The target is a bacterial carboxymuconolactone decarboxylase-like domain-containing protein.

Target sequence: MQRFTEAVEAQGLERSLVELVKIRASQVNGCAYCIDMHVLDAEAYGESHQRMHALAAWRETPFFTARERAALAYAEAATRLDHDEIDATLAVAQDHFTEDELVRLAWVVAMINTWNRVAISARATPGHHTPRARS

Starting nanobody, numbered sequentially along the chain: QVQLQESGGGLVQAGGSLRLSCAASGITGRIVLMAWYRQTPGKQRERIAIITKRGKIRYVDSVKGRFTISRDDAKNTMYLQMNSLIPEDTAVYYCNLYLEDGGYIVSFWGRGTQVTVSS

The predicted pose of the binder on its target:
């Protein structure tokens, strides 16, 4: 799973975007373990505290690009598995992502949702993650 | 004020055809997706056809091959051509529209039009 996750992420989406999507999906699912991990990873990649703290209310801020907003909207819809909203958010995302990028984004969202479910079910305790060195 | 007006419903015999129209007015953003739904008494609304702004079309299996969704962007109007109608197609048909403005995606609904297919 982790090796597959790394291969998918290495294939063309910017790391900043991937971490924002993972944090947002984890917030929607209420996964403290995954929020802790991906906030620390995002910080290690240089993500600002302002953007991370505002992420739960991203629609109300000017802090995110149109591409980031499209990915976040999709991530929320796909996390809730709202079929109608998935179609609407993908229609917007087609203006900001290539078809290959949309496939990768869908896998990122699916994989973080998998980890959210595992971590919640296992009652995983946050606070022990050490981010890898920024490249 | 965004308003959606369906028209073209009515009574038709099994095997017949109808063409539904949905005219949109008051559009203040960008149309990203339009859809047709239907609802029979006692059931939840079912989305039966969609068309995205890029022209991507999908149907549920129960109408595929019989119904055709289309749009006229100049008129902000969507259509549903319904052929080979069967009594099970009897329902209220609703137009649905998604707009995007400033990263917000908001949907709007028409009031519905009745389609009745007699056997």

All structures and effects here are computed, and none has been confirmed by experiment.

What happens with Arg54→Leu and Gly102→Val? The nanobody's Arg54, in CDR2, contacts the target's Gln94 and forms a salt bridge with Asp95. In CDR3, the Gly102 backbone hydrogen-bonds to target Arg69.

Result: The design ranks lower than the starting nanobody, which remains the running best. No reliable pose emerges, so contacts cannot explain the drop.

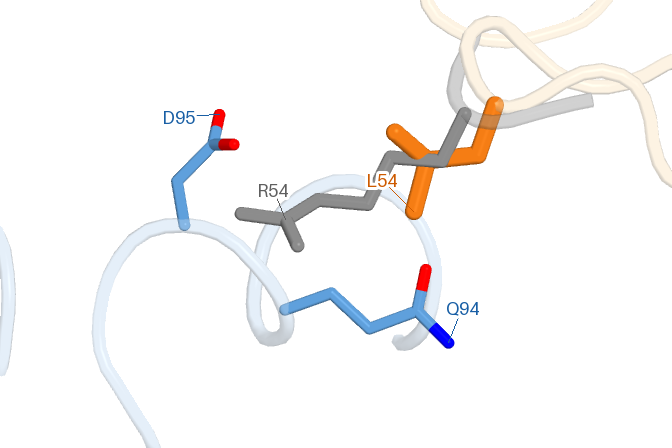
Arg54→Leu near target Gln94 and Asp95, with the old side chain gray, the new one orange and target residues blue. Each close-up shows one of several predicted models, with close polar atoms joined by dashes; the text goes by what most predictions agree on, which may be fewer bonds.

What about Ile31→Val with Gly102→Arg? Ile31, in CDR1, has no consistent contact, while Gly102 makes that backbone bond.

Result: Binding is predicted to strengthen, and both mutations enter the running best. Arg102 keeps the bond, Val31 remains uninvolved, and the binder's Tyr104 gains packing against target Glu60. These small shifts do not reveal which mutation helps.

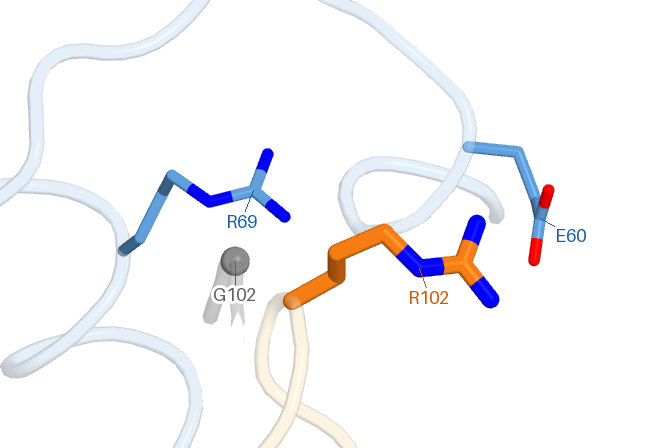
Gly102→Arg with target Glu60 and Arg69.

How do Ile50→Lys and Tyr104→Met fare? Ile50, in CDR2, rests against target Asp87. Tyr104, in CDR3, lies against the target's Arg59 and Glu60 and hydrogen-bonds to the latter.

Result: The pair ranks far lower. Lys50 forms a salt bridge with Asp87, but the binder's Arg58 loses its own, and Met104 touches only Arg59. Losing the tyrosine's ring and hydroxyl may loosen the hold on this target loop.

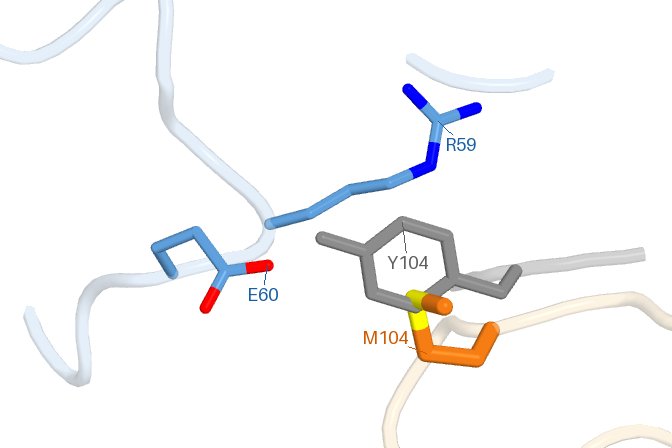
Tyr104→Met with target Arg59 and Glu60.

What do Arg30→His and Leu33→Asn do in CDR1? Arg30 pairs with target Asp95, and Leu33 sits against Asp87.

Result: Affinity is expected to fall sharply. His30 makes no lasting contact, and Asn33 only grazes target Asp87, Ala88 and Ala91. The lost charge pair, the lost hydrophobic packing or both could be responsible.

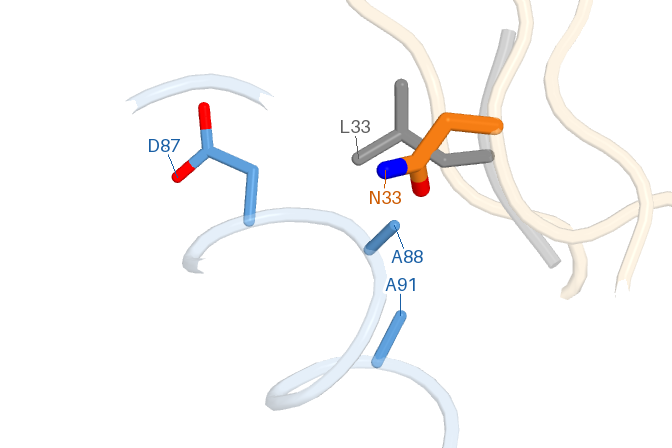
Leu33→Asn with target Asp87, Ala88 and Ala91.

Does Val32→Ala make a difference? This CDR1 valine contacts target Val92.

Result: The ranking hardly moves, and valine stays. Ala32 touches target Ala88 instead, suggesting that a smaller side chain can find an equivalent fit.

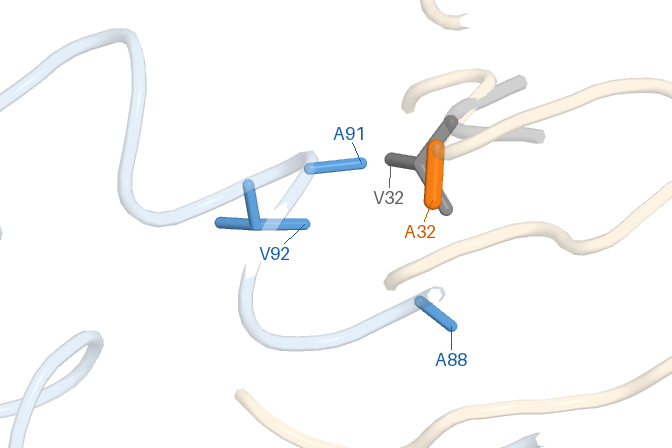
Val32→Ala with target Ala88, Ala91 and Val92.

What follows from Arg54→Pro and Arg58→Lys in CDR2? Arg54 meets target Gln94 and Asp95, while Arg58 forms a salt bridge with Asp87.

Result: Predicted binding is about the same, and neither mutation is kept. Both positions lose steady contact with the target. These salt bridges look dispensable, perhaps because the binder's Arg30 and Arg47 serve the same aspartates.

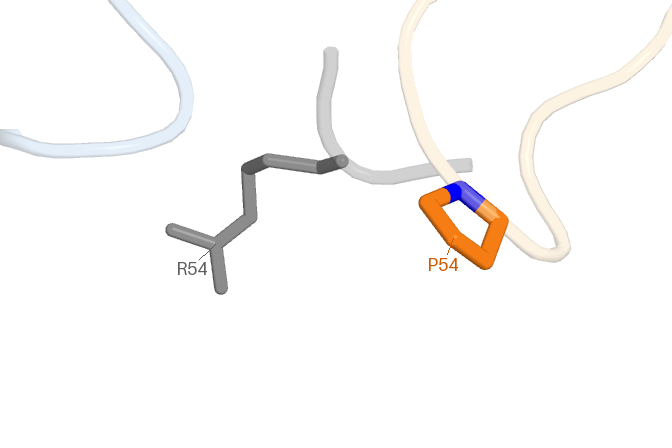
Arg54→Pro, with the old binder laid onto the new pose and no target residue close enough to draw.

How does the nanobody take Leu33→Met and Glu100→Met? Leu33 contacts target Asp87, and Glu100, in CDR3, leans on Val92.

Result: The mutations are predicted to weaken binding. Both methionines keep those contacts, and Met33 adds target Ala88, so the contacts leave the decline unexplained.

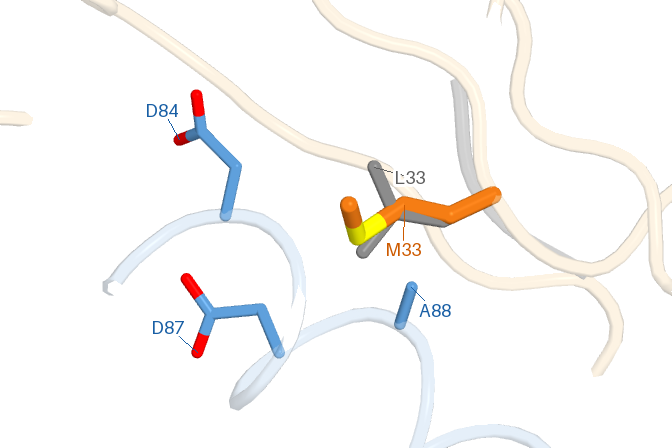
Leu33→Met with target Asp84, Asp87 and Ala88.

And Leu33→Ile by itself? This swaps the leucine against target Asp87 for an isomer.

Result: It ranks about level with the running best, which keeps leucine. Ile33 touches target Asp87 and Ala88, and its similar size and hydrophobicity probably let it do the same job.

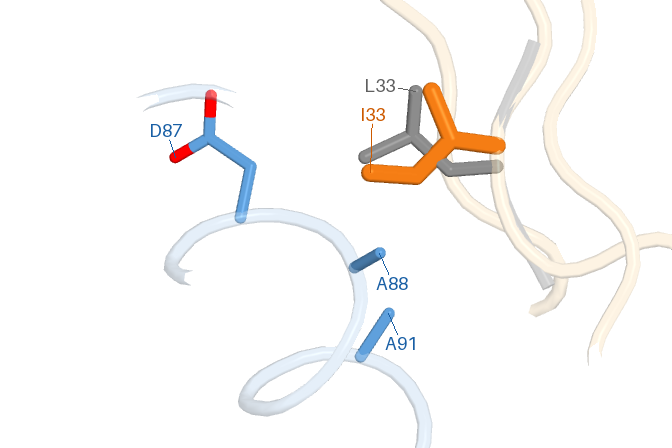
Leu33→Ile with target Asp87, Ala88 and Ala91.

What if Val32→Met accompanies Leu33→Ile? The original residues contact target Val92 and Asp87, respectively.

Result: A large loss of affinity is predicted. Met32 reaches target Ala91 as well as Val92, while the binder's Thr52 loses Ala91. Since Leu33→Ile alone is neutral, methionine is the likely cause, perhaps by crowding the target's helix.

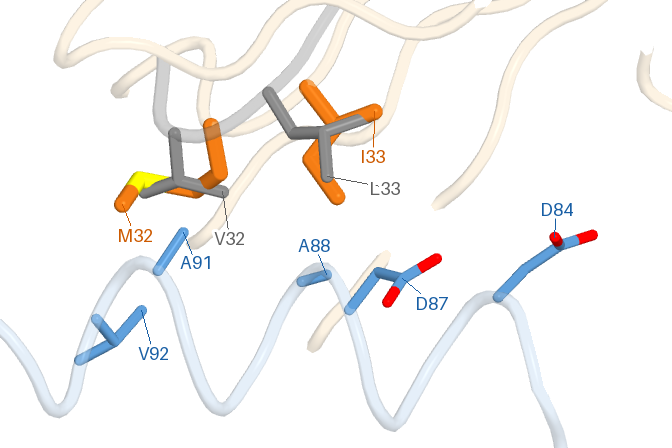
Val32→Met and Leu33→Ile with target Asp87, Ala88, Ala91 and Val92.

What comes of Gly103→Trp and Tyr104→Asp in CDR3? The Gly103 backbone hydrogen-bonds to target Arg59, and Tyr104 engages Arg59 and Glu60.

Result: This design ranks lower. Asp104 forms a salt bridge with Arg59 but loses Glu60, and Trp103 takes over the backbone bond to target Arg69 from the binder's Arg102. Either the bulky tryptophan or the missing tyrosine may unsettle the loop.

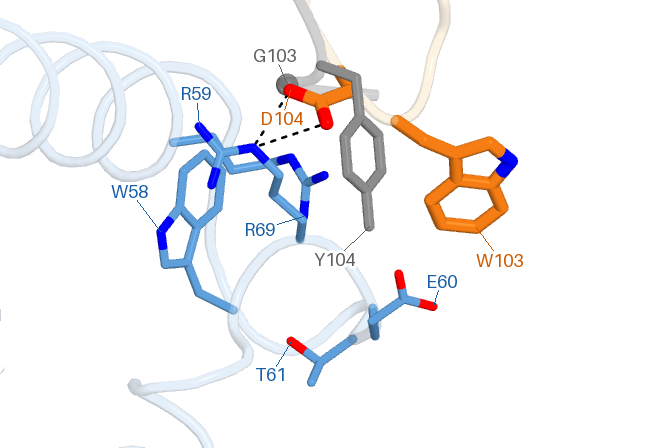
Gly103→Trp and Tyr104→Asp with target Arg59, Glu60 and Arg69.

Where do Lys56→Asp and Tyr98→Ile lead? Lys56, in CDR2, only brushes target Gln94 and Glu99, while Tyr98, in CDR3, packs against Ala88.

Result: Expected affinity is essentially unchanged, and the running best stands. Asp56 hydrogen-bonds to Gln94, while Ile98 scarcely reaches Ala88. The gain and loss may cancel, or both may be minor.

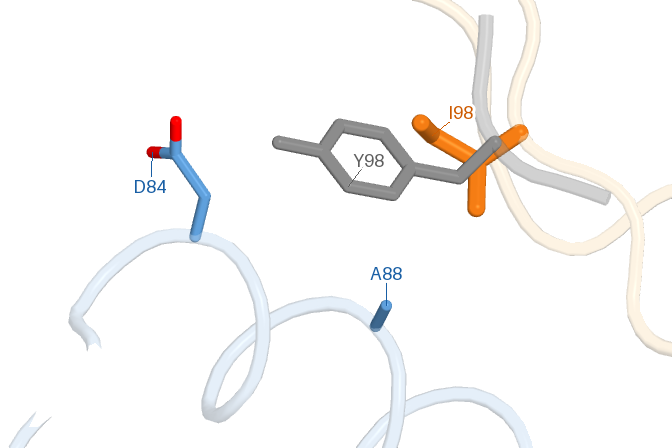
Tyr98→Ile with target Asp84 and Ala88.

What does Ile105→Phe do? In the running best, this CDR3 isoleucine rests on target Ala88.

Result: The mutation is expected to enhance affinity and is carried forward. Phe105 spreads across target Ala73, Glu85, Ala88, Thr89 and Val92. Its broad ring probably covers this largely nonpolar surface more fully than isoleucine can.

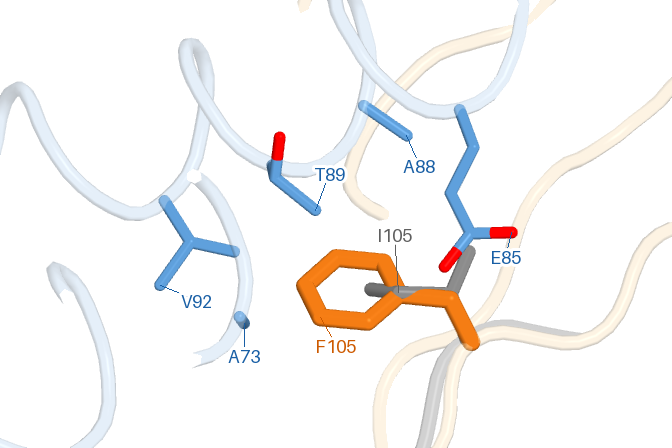
Ile105→Phe with target Ala73, Glu85, Ala88, Thr89 and Val92.

How about Ile50→Arg and Lys53→Asn in CDR2? Ile50 now only skims target Asp87, and Lys53 has no stable partner.

Result: The design ranks higher and becomes the running best. Arg50 forms a salt bridge with Asp87, replacing the one from the binder's Arg58, and Asn53 lightly touches target Ala91. The new charge pair or the removal of an unpaired lysine could account for the gain.

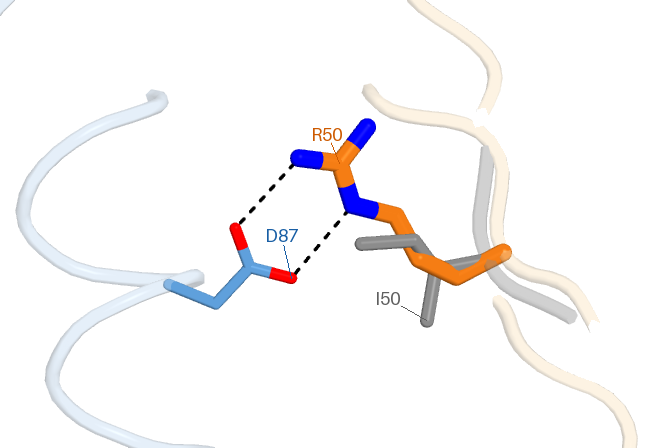
Ile50→Arg with target Asp87.

What happens when Arg50→Ile is paired with Asn53→His? Arg50 holds that salt bridge to target Asp87, and Asn53 grazes Ala91.

Result: The two designs rank about equally, so Arg50 and Asn53 stay. His53 packs against Ala91 and hydrogen-bonds to target Asp95, while the binder's Arg58 returns to Asp87. Arg50 therefore seems replaceable, at least alongside His53.

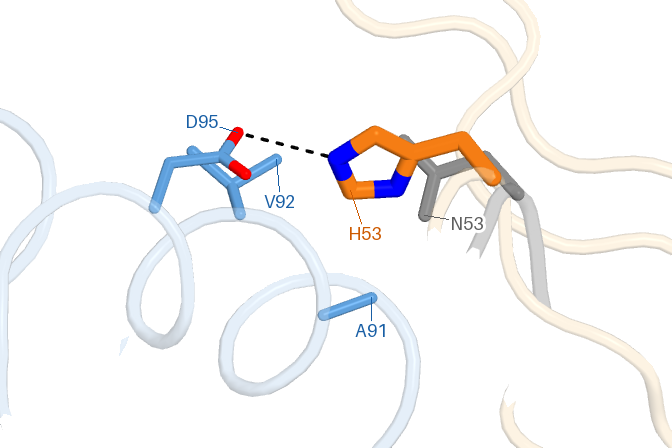
Asn53→His with target Ala91, Val92 and Asp95.

What is the effect of Leu33→Tyr and Arg54→Ile? Leu33 now contacts target Asp87 and Ala88, and Arg54 meets Gln94 and Asp95.

Result: Binding is predicted to weaken greatly. Tyr33 touches the same residues as leucine, while Ile54 keeps Gln94 but loses the salt bridge. An earlier design tolerates losing that bridge, so an oversized Tyr33 is the likelier cause, though it is not tested alone.

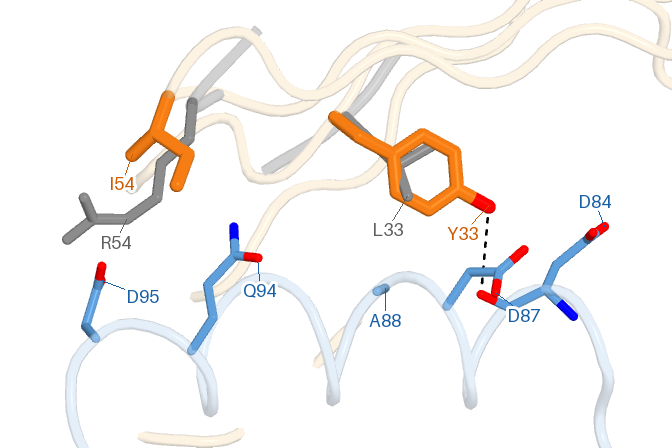
Leu33→Tyr and Arg54→Ile with target Asp87, Ala88, Gln94 and Asp95.

The best design overall carries Ile31→Val, Ile50→Arg, Lys53→Asn, Gly102→Arg and Ile105→Phe. It ranks far higher than the start, with a confidently predicted interface.

Final sequence: QVQLQESGGGLVQAGGSLRLSCAASGITGRVVLMAWYRQTPGKQRERIARITNRGKIRYVDSVKGRFTISRDDAKNTMYLQMNSLIPEDTAVYYCNLYLEDRGYFVSFWGRGTQVTVSS

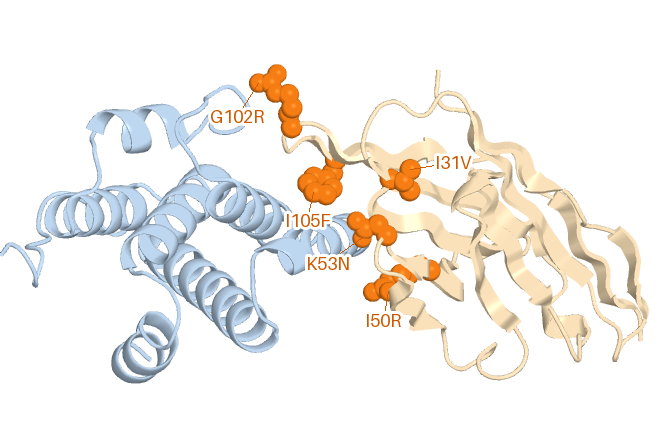
The final complex, with the target pale blue, the binder pale orange and the mutated side chains as orange spheres.

The predictions favor a binder that fits closely over the target's helical patch of Ala88, Thr89, Ala91 and Val92. That means aromatic Phe105, a small residue at 32, and leucine or isoleucine at 33. Around the patch, the binder's Arg30 pairs with target Asp95, Arg47 and Arg50 with Asp87, and Tyr37 and Arg47 with Asp84. The binder's positions 54 and 58 appear less demanding.

In CDR3, the predictions favor keeping Tyr104 against target Arg59 and Glu60, with Arg102 and Gly103 supplying backbone bonds to target Arg69 and Arg59. They argue against methionine at 32 and, less firmly because the mutations come in pairs, against replacing Tyr104 or putting asparagine, methionine or tyrosine at 33. An added contact or salt bridge does not by itself promise stronger predicted binding.